The target is a DUF721 domain-containing protein: MEKKKPTKMDKGMIISAIRLGFGEDVYKQYVEKEIAYSILPEILGPMVCRYIAEVKNRDGKLTIKITSGALKSNLIMQKNVLIIKINEKIGSKFVRDIVFL

We start from this minibinder: RRRRFRREVVRRLREDFGDEFLREALRAYERLRDIFPELLDEAFRRLSGSGSRVLDKLVAFLRGDPRAIRYFRRSGETARVFAAILAAARASAD

A model of the two together, with the target as the first chain:
């Protein structure tokens, strides 16, 4: 067997495999938790995520509850960039919109 | 049996995707177990015997190859094969 270079693994490959292996319901619940516990901290940093009280997904509409008004205003201004960054980590256009509460 | 298959899966995944993939697969195993406590155990129990051809198709499946995806969907084994990947990742962490 010829030795091959390992392919760099990212989160998107695993998420895609979960979708294909276990189906849409499992995939949606897995991605919702992955956004809350891994993806958002990677994008925003752990300090910012301390103000995030809740993350829920309703058919691509991501609801993020934020306990700081200043942070909420800042994130609202960055909504489109945040959607792009989250979807890049997922590997698909999973999030269509974000609502900050 | 299952232990030999798990070792072959771990070896192939480490060779093709590296240790970083195995770490991500372990995290995925743990998160799926927390959300769905019996999902992976149930799928793994249904695992059929397999040879090296299945491992090649598994690698292609993980890379999104349409022929591999159709193969596992047609055979009804996509959940079982992926459960074997995750179980192997857990075993490699022990």
């Amino acid at each position: 067997m010829e030795k091959k270079k390992p392919t760099k693994m990212d989160k998107g490959m695993i998420i895609s495999a979960i979708r294909l292996g276990f189906g849409e319901d499992v995939y949606k619940q897995y991605v919702e938790k992955e956004i809350a516990y891994s993806i958002l901290p990677e994008i925003l940093g752990p300090m910012v995520c301390r103000y995030i009280a809740e993350v829920k997904n309703r058919d691509g509409k991501l609801t993020i509850k934020i306990t700081s008004g200043a942070l909420k205003s800042n994130l609202i201004m960055q909504k489109n960039v945040l959607i792009i960054k989250i979807n890049e980590k997922i590997g698909s256009k999973f999030v269509r919109d974000i609502v900050f509460l | 049996r299952r232990r030999r298959f798990r070792r072959e899966v771990v070896r192939r995944l480490r060779e093709d995707f590296g240790d970083e993939f195995l770490r991500e697969a372990l995290r995925a195993y743990e998160r799926l177990r927390d959300i769905f406590p019996e999902l992976l155990d149930e799928a793994f129990r249904r695992l059929s015997g397999s040879g090296s051809r299945v491992l090649d198709k598994l690698v292609a499946f993980l890379r999104g190859d349409p022929r591999a995806i159709r193969y596992f969907r047609r055979s009804g084994e996509t959940a079982r094969v992926f459960a074997a990947i995750l179980a192997a990742a857990r075993a490699s962490a022990d």

Nothing here has been measured at the bench; every structure and every effect on binding is a model's prediction.

## Candidate 1

We begin by changing the binder's glutamate 24 to glutamine and alanine 28 to glycine. Both sit in helix 2, against target Ile14 and Tyr30 respectively. This variant's affinity is estimated to be far lower than that of the starting design, which remains our current lead. No reliable bound arrangement emerges. Glycine may loosen the helix, though either swap could be responsible.

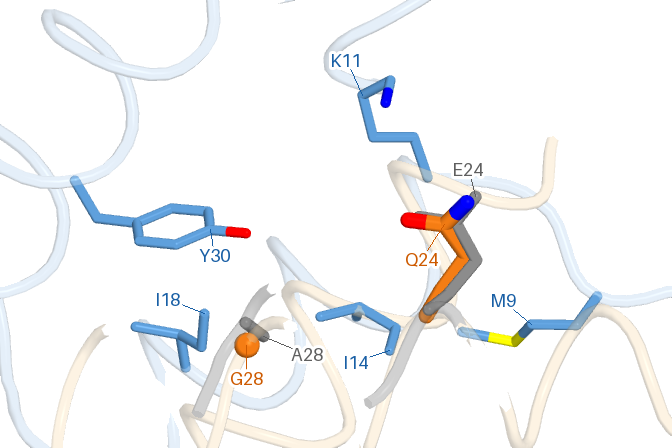
Glutamate 24 to glutamine and alanine 28 to glycine are overlaid on the earlier pose, with old side chains gray, new ones orange, and target residues, including Ile14 and Tyr30, blue. Dashes in these pictures mark polar contacts in a single prediction; a bond that most other predictions lack is treated as absent in the text.

## Candidate 2

In the same helix, take glutamate 20 to methionine and glutamate 24 to aspartate. Glu20 grazes target Lys8 and Met9, while Glu24 leans on Ile14. Predicted binding deteriorates. The binder's placement is uncertain, but aspartate may be too short to reach target Ile14.

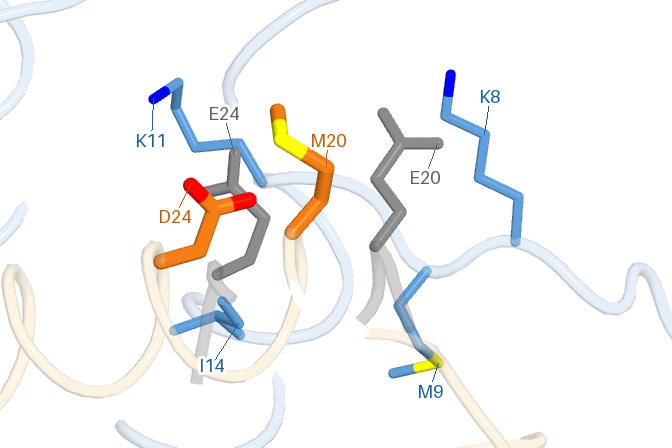
Glutamate 20 to methionine and glutamate 24 to aspartate, with target Lys8, Met9 and Ile14.

## Candidate 3

Next come valine 10 to leucine and phenylalanine 21 to alanine. Val10, in helix 1, has no lasting target contact; Phe21, in helix 2, rests on target Met9 and Ile14. Modeling suggests that the binder loses affinity. It finds no convincing position, plausibly because alanine cannot cover the hydrophobic surface that the ring did.

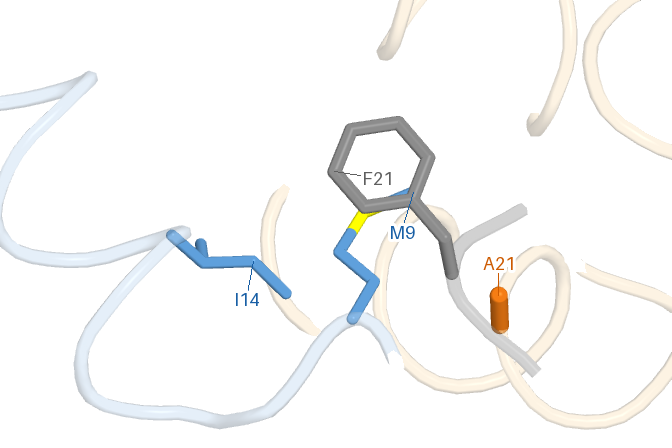
Phenylalanine 21 to alanine, beside target Met9 and Ile14.

## Candidate 4

Now consider glutamate 20 to arginine and isoleucine 35 to arginine. Glu20 skims target Lys8 and Met9, and Ile35, ending helix 2, lies against target Gln29 and Lys33. This candidate is predicted to underperform the current lead badly. We have no dependable structure, though arginine near target Lys33 could bring charge repulsion.

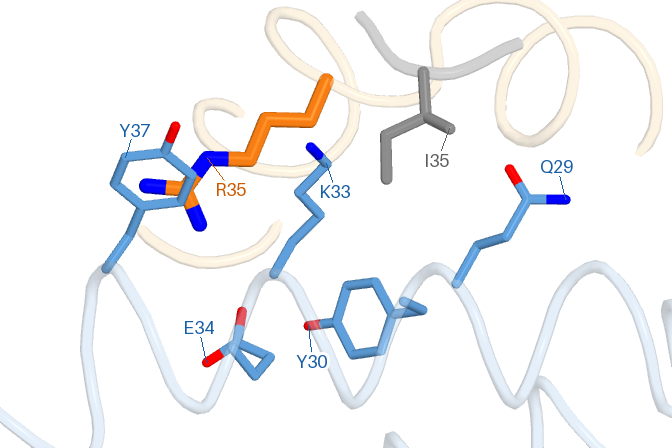
Isoleucine 35 to arginine, with target Gln29, Tyr30 and Lys33.

## Candidate 5

Here we swap alanine 28 to glutamine and phenylalanine 36 to tyrosine. Ala28 meets target Tyr30, while Phe36 reaches from a loop to target Val26 and Gln29. Introducing the pair sharply lowers computed affinity. The binding mode is unresolved; perhaps glutamine needs more room than target Tyr30 allows.

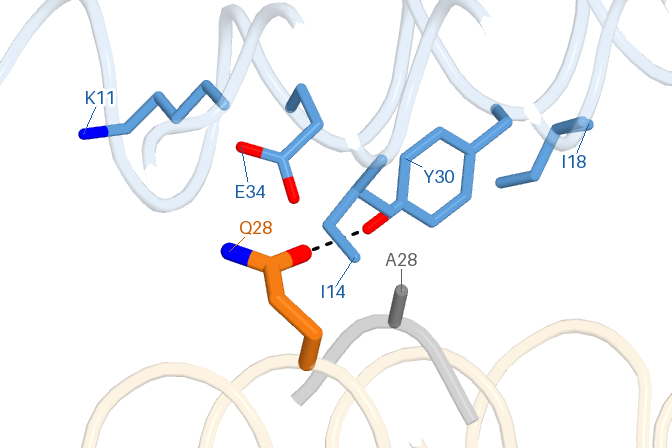
Alanine 28 to glutamine, near target Ile14, Ile18 and Tyr30.

## Candidate 6

This candidate changes phenylalanine 17 to methionine and alanine 25 to isoleucine. Phe17, in helix 1, touches target Thr7, and Ala25, in helix 2, just brushes target Ile14. Affinity is estimated to be lower than the current lead's. Ile25 now presses on target Ile14, but Met17 has no stable partner, and binder Glu24 sits near the similarly charged target Glu34. Those costs may outweigh the added packing.

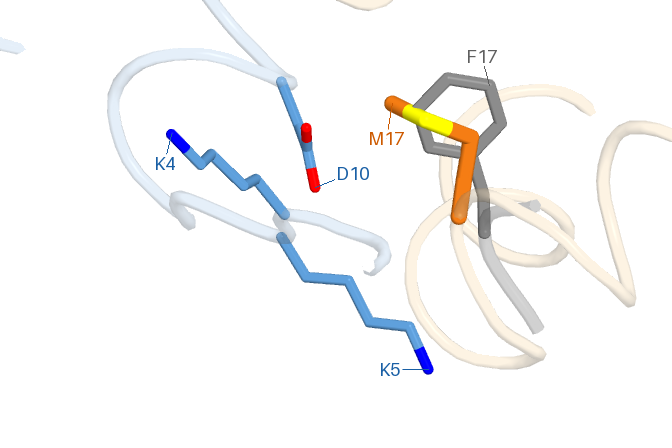
Phenylalanine 17 to methionine, with the old binder overlaid on the new pose, near target Lys4, Lys5 and Asp10.

## Candidate 7

Over in helix 6, we change phenylalanine 82 to valine. The ring sits against target Ala17, Ile18 and Phe22. Predicted binding improves greatly, and this becomes the current lead. Val82 nestles against target Ala17, Gly21 and Phe22, while binder Phe21 picks up target Met13. A smaller hydrophobic side chain probably lets the two surfaces settle together.

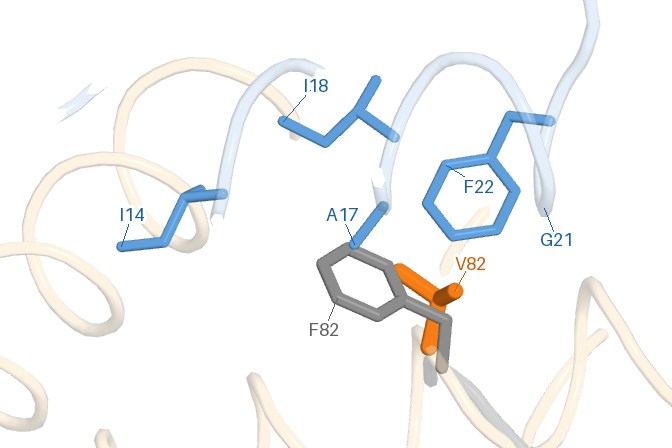
Phenylalanine 82 to valine, among target Ala17, Ile18, Gly21 and Phe22.

## Candidate 8

Keeping Val82, we try phenylalanine 17 to isoleucine. In the current lead, this ring contacts target Met13. Modeling suggests a large loss of affinity. Ile17 only grazes target Pro6, so the shorter, branched side chain seems unable to match the ring's reach.

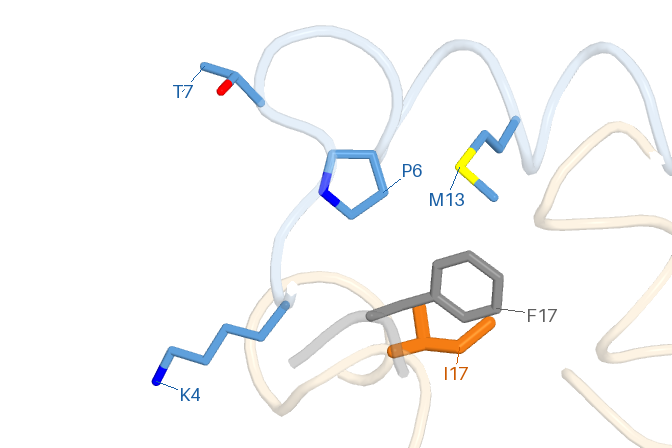
Phenylalanine 17 to isoleucine, with target Pro6, Thr7 and Met13.

## Candidate 9

Back in helix 2, the swaps are arginine 31 to leucine and leucine 32 to methionine. Arg31 lies along target Tyr30 and Lys33 and forms a salt bridge with Glu34. Leu32 touches target Ile18, Phe22 and Tyr30. This binder is predicted to outperform the current lead, so both swaps carry forward.

Leu31 gives up the salt bridge but covers target Tyr30, Lys33, Glu34 and Tyr37. Met32 keeps its predecessor's partners and adds target Val26. Binder Ile35 gains target Tyr30, although binder Phe21 loses Met13. Broader nonpolar packing is the likely benefit, but we cannot credit either swap alone.

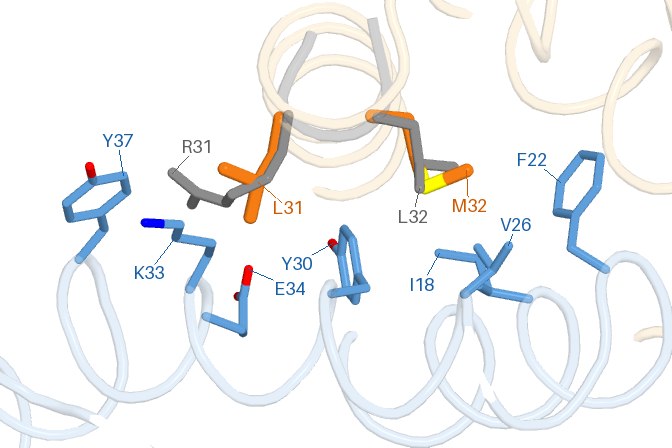
Arginine 31 to leucine and leucine 32 to methionine, with target Phe22, Val26, Tyr30, Glu34 and Tyr37.

## Candidate 10

Next we take phenylalanine 21 to tyrosine and phenylalanine 36 to leucine. Phe21 contacts target Asp10 and Ile14, with a backbone hydrogen bond to Asp10; Phe36 covers target Val26 and Gln29. These swaps greatly lower the expected affinity. Tyr21 meets target Met9 and Ile14 without that hydrogen bond, and Leu36 trades target Gln29 for Phe22. The added hydroxyl, the missing loop ring, or both may disturb the fit.

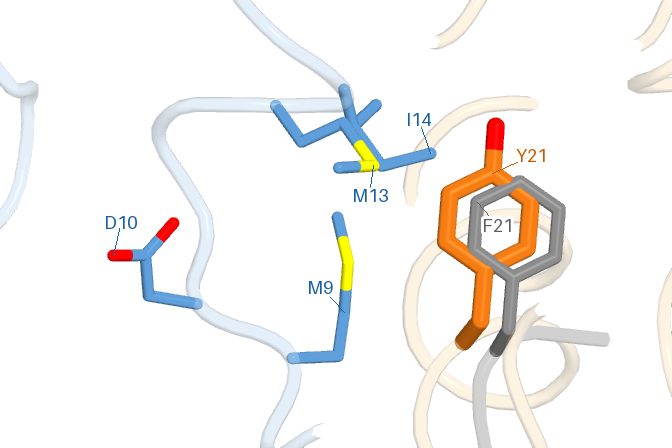
Phenylalanine 21 to tyrosine, beside target Met9, Asp10 and Ile14.

## Candidate 11

Consider alanine 25 to proline and alanine 79 to glutamate. Ala25 lightly touches target Ile14, and Ala79, in helix 6, abuts target Phe22. Estimated affinity is far below the current lead's. No trustworthy complex emerges, but proline could distort helix 2, and glutamate would put a charge against a hydrophobic ring.

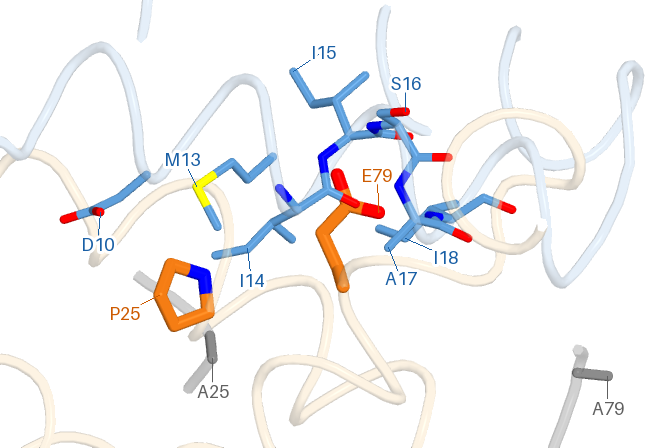
Alanine 25 to proline and alanine 79 to glutamate, overlaid on the earlier pose, with target Ile14, Ala17 and Ile18.

## Candidate 12

Now we change glutamate 24 to phenylalanine and methionine 32 to tryptophan. Glu24 touches target Asp10 and forms a salt bridge with Lys11, though the target's Glu34 and Glu42 are nearby. Met32 sits among target Ile18, Phe22, Val26 and Tyr30. Computed binding deteriorates severely. The geometry is uncertain, but phenylalanine cannot make the salt bridge, and tryptophan may overfill its site.

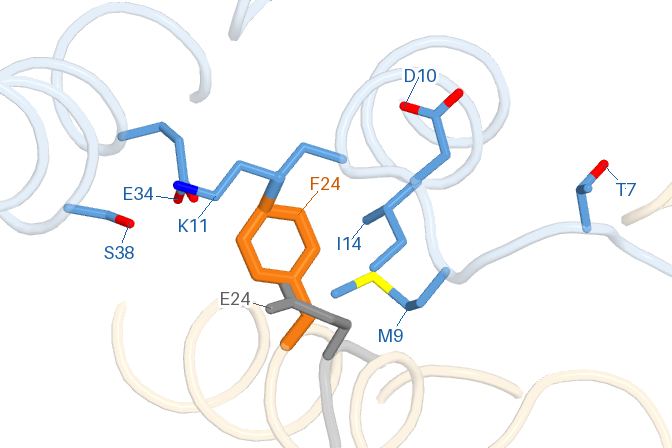
Glutamate 24 to phenylalanine, near target Asp10, Lys11 and Glu34.

## Candidate 13

Our next swaps are isoleucine 35 to asparagine and valine 82 to serine. Ile35 contacts target Gln29, Tyr30 and Lys33; Val82 now contacts target Ala17, Ile18 and Phe22. Modeling suggests that affinity drops. The binder shifts, with Asn35 retaining only target Lys33 and Ser82 only target Phe22. These polar side chains probably make poor substitutes for hydrophobic packing.

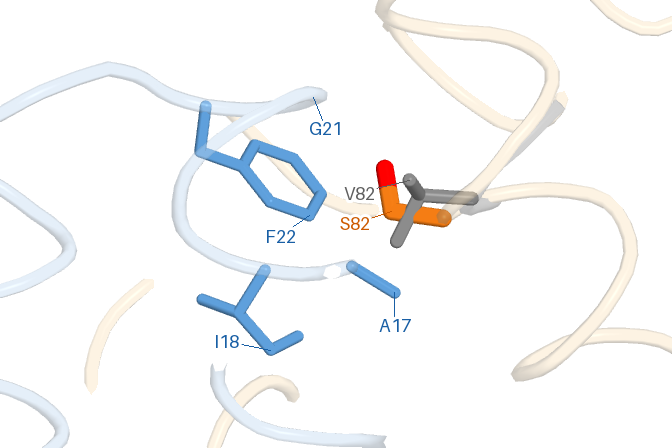
Valine 82 to serine, with target Ala17, Ile18 and Phe22.

## Candidate 14

In helix 6, we swap threonine 78 to arginine. The threonine forms a hydrogen bond to the backbone of target Leu20. This candidate roughly matches the current lead in predicted binding and is not adopted. Arg78 merely skims target Leu20 and Gly21, while binder Phe21 regains target Met13. Either the hydrogen bond matters little or the regained contact compensates.

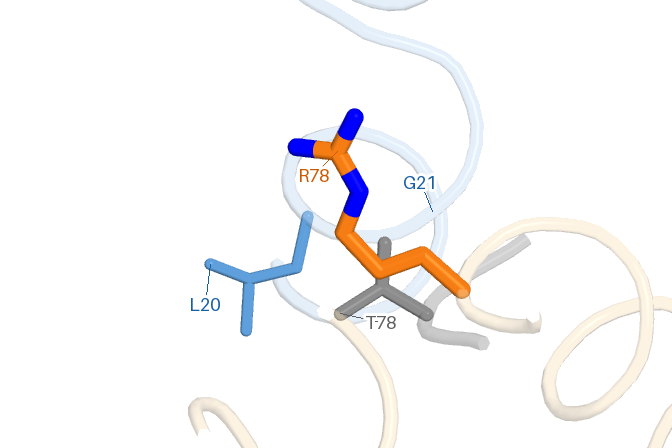
Threonine 78 to arginine, beside target Leu20 and Gly21.

## Candidate 15

Here we have phenylalanine 21 to histidine and alanine 43 to tyrosine. Phe21 engages target Asp10 and Ile14, and Ala43, in helix 3, touches target Phe22. Introducing both lowers predicted affinity steeply. Tyr43 still meets target Phe22, but His21 holds no persistent contact. Histidine may be too polar here, although tyrosine's bulk could also contribute.

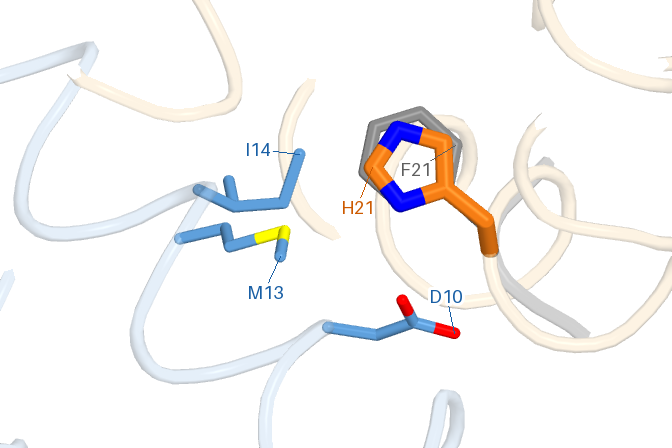
Phenylalanine 21 to histidine, with target Asp10, Met13 and Ile14.

## Candidate 16

Now take isoleucine 35 to leucine and glutamate 42 to arginine. Ile35 rests on target Gln29, Tyr30 and Lys33, while Glu42, in helix 3, has no regular target partner. Affinity is estimated to be higher than the current lead's, and we keep both swaps. Leu35 retains target Tyr30 and Lys33, Arg42 remains unengaged, and binder Phe21 recovers target Met13. Leucine's shape may fit better, but the contacts do not clearly explain the gain.

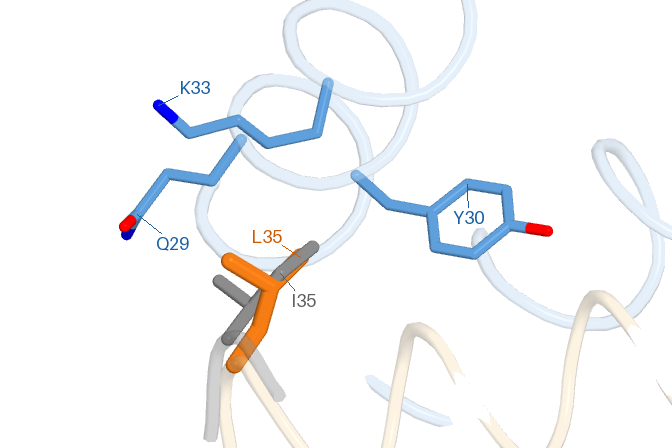
Isoleucine 35 to leucine, alongside target Gln29, Tyr30 and Lys33.

## Candidate 17

We turn to phenylalanine 61 to tyrosine and glycine 76 to aspartate. Phe61, in helix 4, covers target Ala17 and Leu20; Gly76 lies in a loop without lasting target contact. Modeled binding deteriorates sharply. Tyr61 keeps its partners and adds a hydrogen bond to the backbone of target Ser16, yet binder Ile69 and Ala79 lose target Leu20 and Phe22, respectively. The hydroxyl may displace nearby packing, or the loop may need glycine's flexibility.

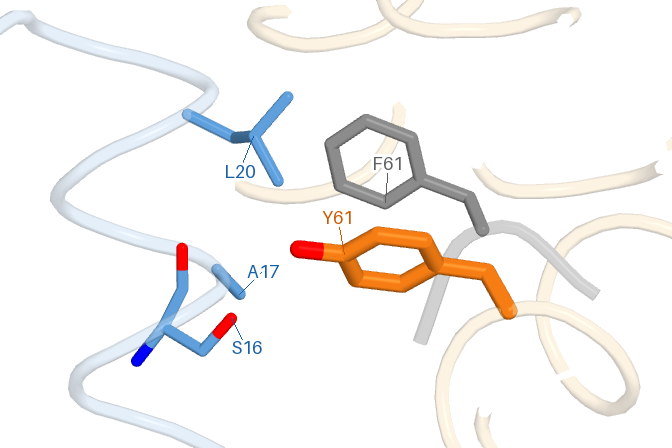
Phenylalanine 61 to tyrosine, with target Ser16, Ala17 and Leu20.

## Candidate 18

Consider glutamate 24 to aspartate and leucine 62 to alanine. Glu24 touches target Asp10 and pairs with Lys11, while Leu62, in helix 4, meets target Met13. Modeling suggests that the binder loses a great deal of affinity. Asp24 only brushes target Met9 and Ile14, and Ala62 scarcely reaches target Met9 and Met13. Binder Phe17 and Phe21 also let go of Met13. The shorter side chains probably sacrifice both the salt bridge and a hydrophobic cluster.

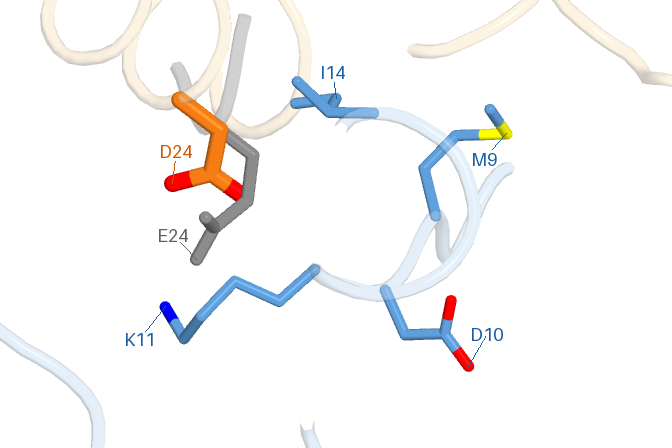
Glutamate 24 to aspartate, near target Met9, Asp10, Lys11 and Ile14.

## What this target wants

The best design overall is candidate 16, predicted to bind far better than the start. It carries Leu31, Met32, Leu35, Arg42 and Val82.

Its sequence is: RRRRFRREVVRRLREDFGDEFLREALRAYELMRDLFPELLDRAFRRLSGSGSRVLDKLVAFLRGDPRAIRYFRRSGETARVVAAILAAARASAD

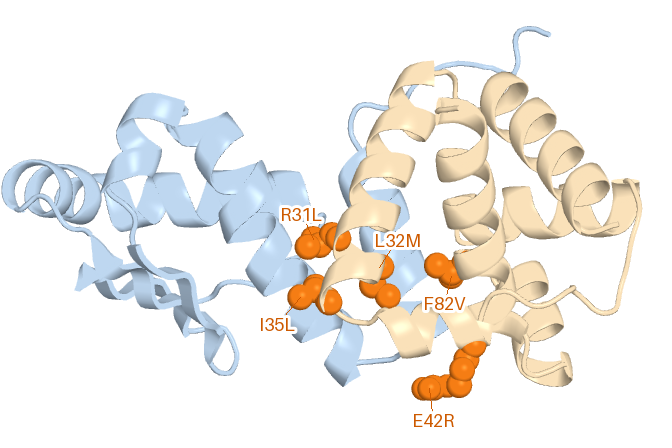
The whole final complex, with the target pale blue, the binder pale orange, and side chains that differ from the start as orange spheres.

The predictions favor a closely fitted hydrophobic face. The clearest lesson is binder position 82, where compact valine suits the surface around target Ala17 and Phe22 much better than phenylalanine. Binder positions 17 and 21 favor phenylalanine, joining Leu62 around target Met13.

Along helix 2, the favored combination is nonpolar Leu31, Met32 and Leu35 around target Tyr30, with Glu24 long enough to reach target Lys11. Binder Phe36, Leu39, Phe61 and Ile69 extend the packing, and the small Ala43 and Ala79 sit against target Phe22. Position 78 tolerates arginine.

Most swaps come in pairs, so individual rules are tentative. Still, the predictions argue against polar or charged groups in the hydrophobic patches, bulky replacements at snug sites, shortening Glu24 or Leu62, and glycine or proline within helix 2.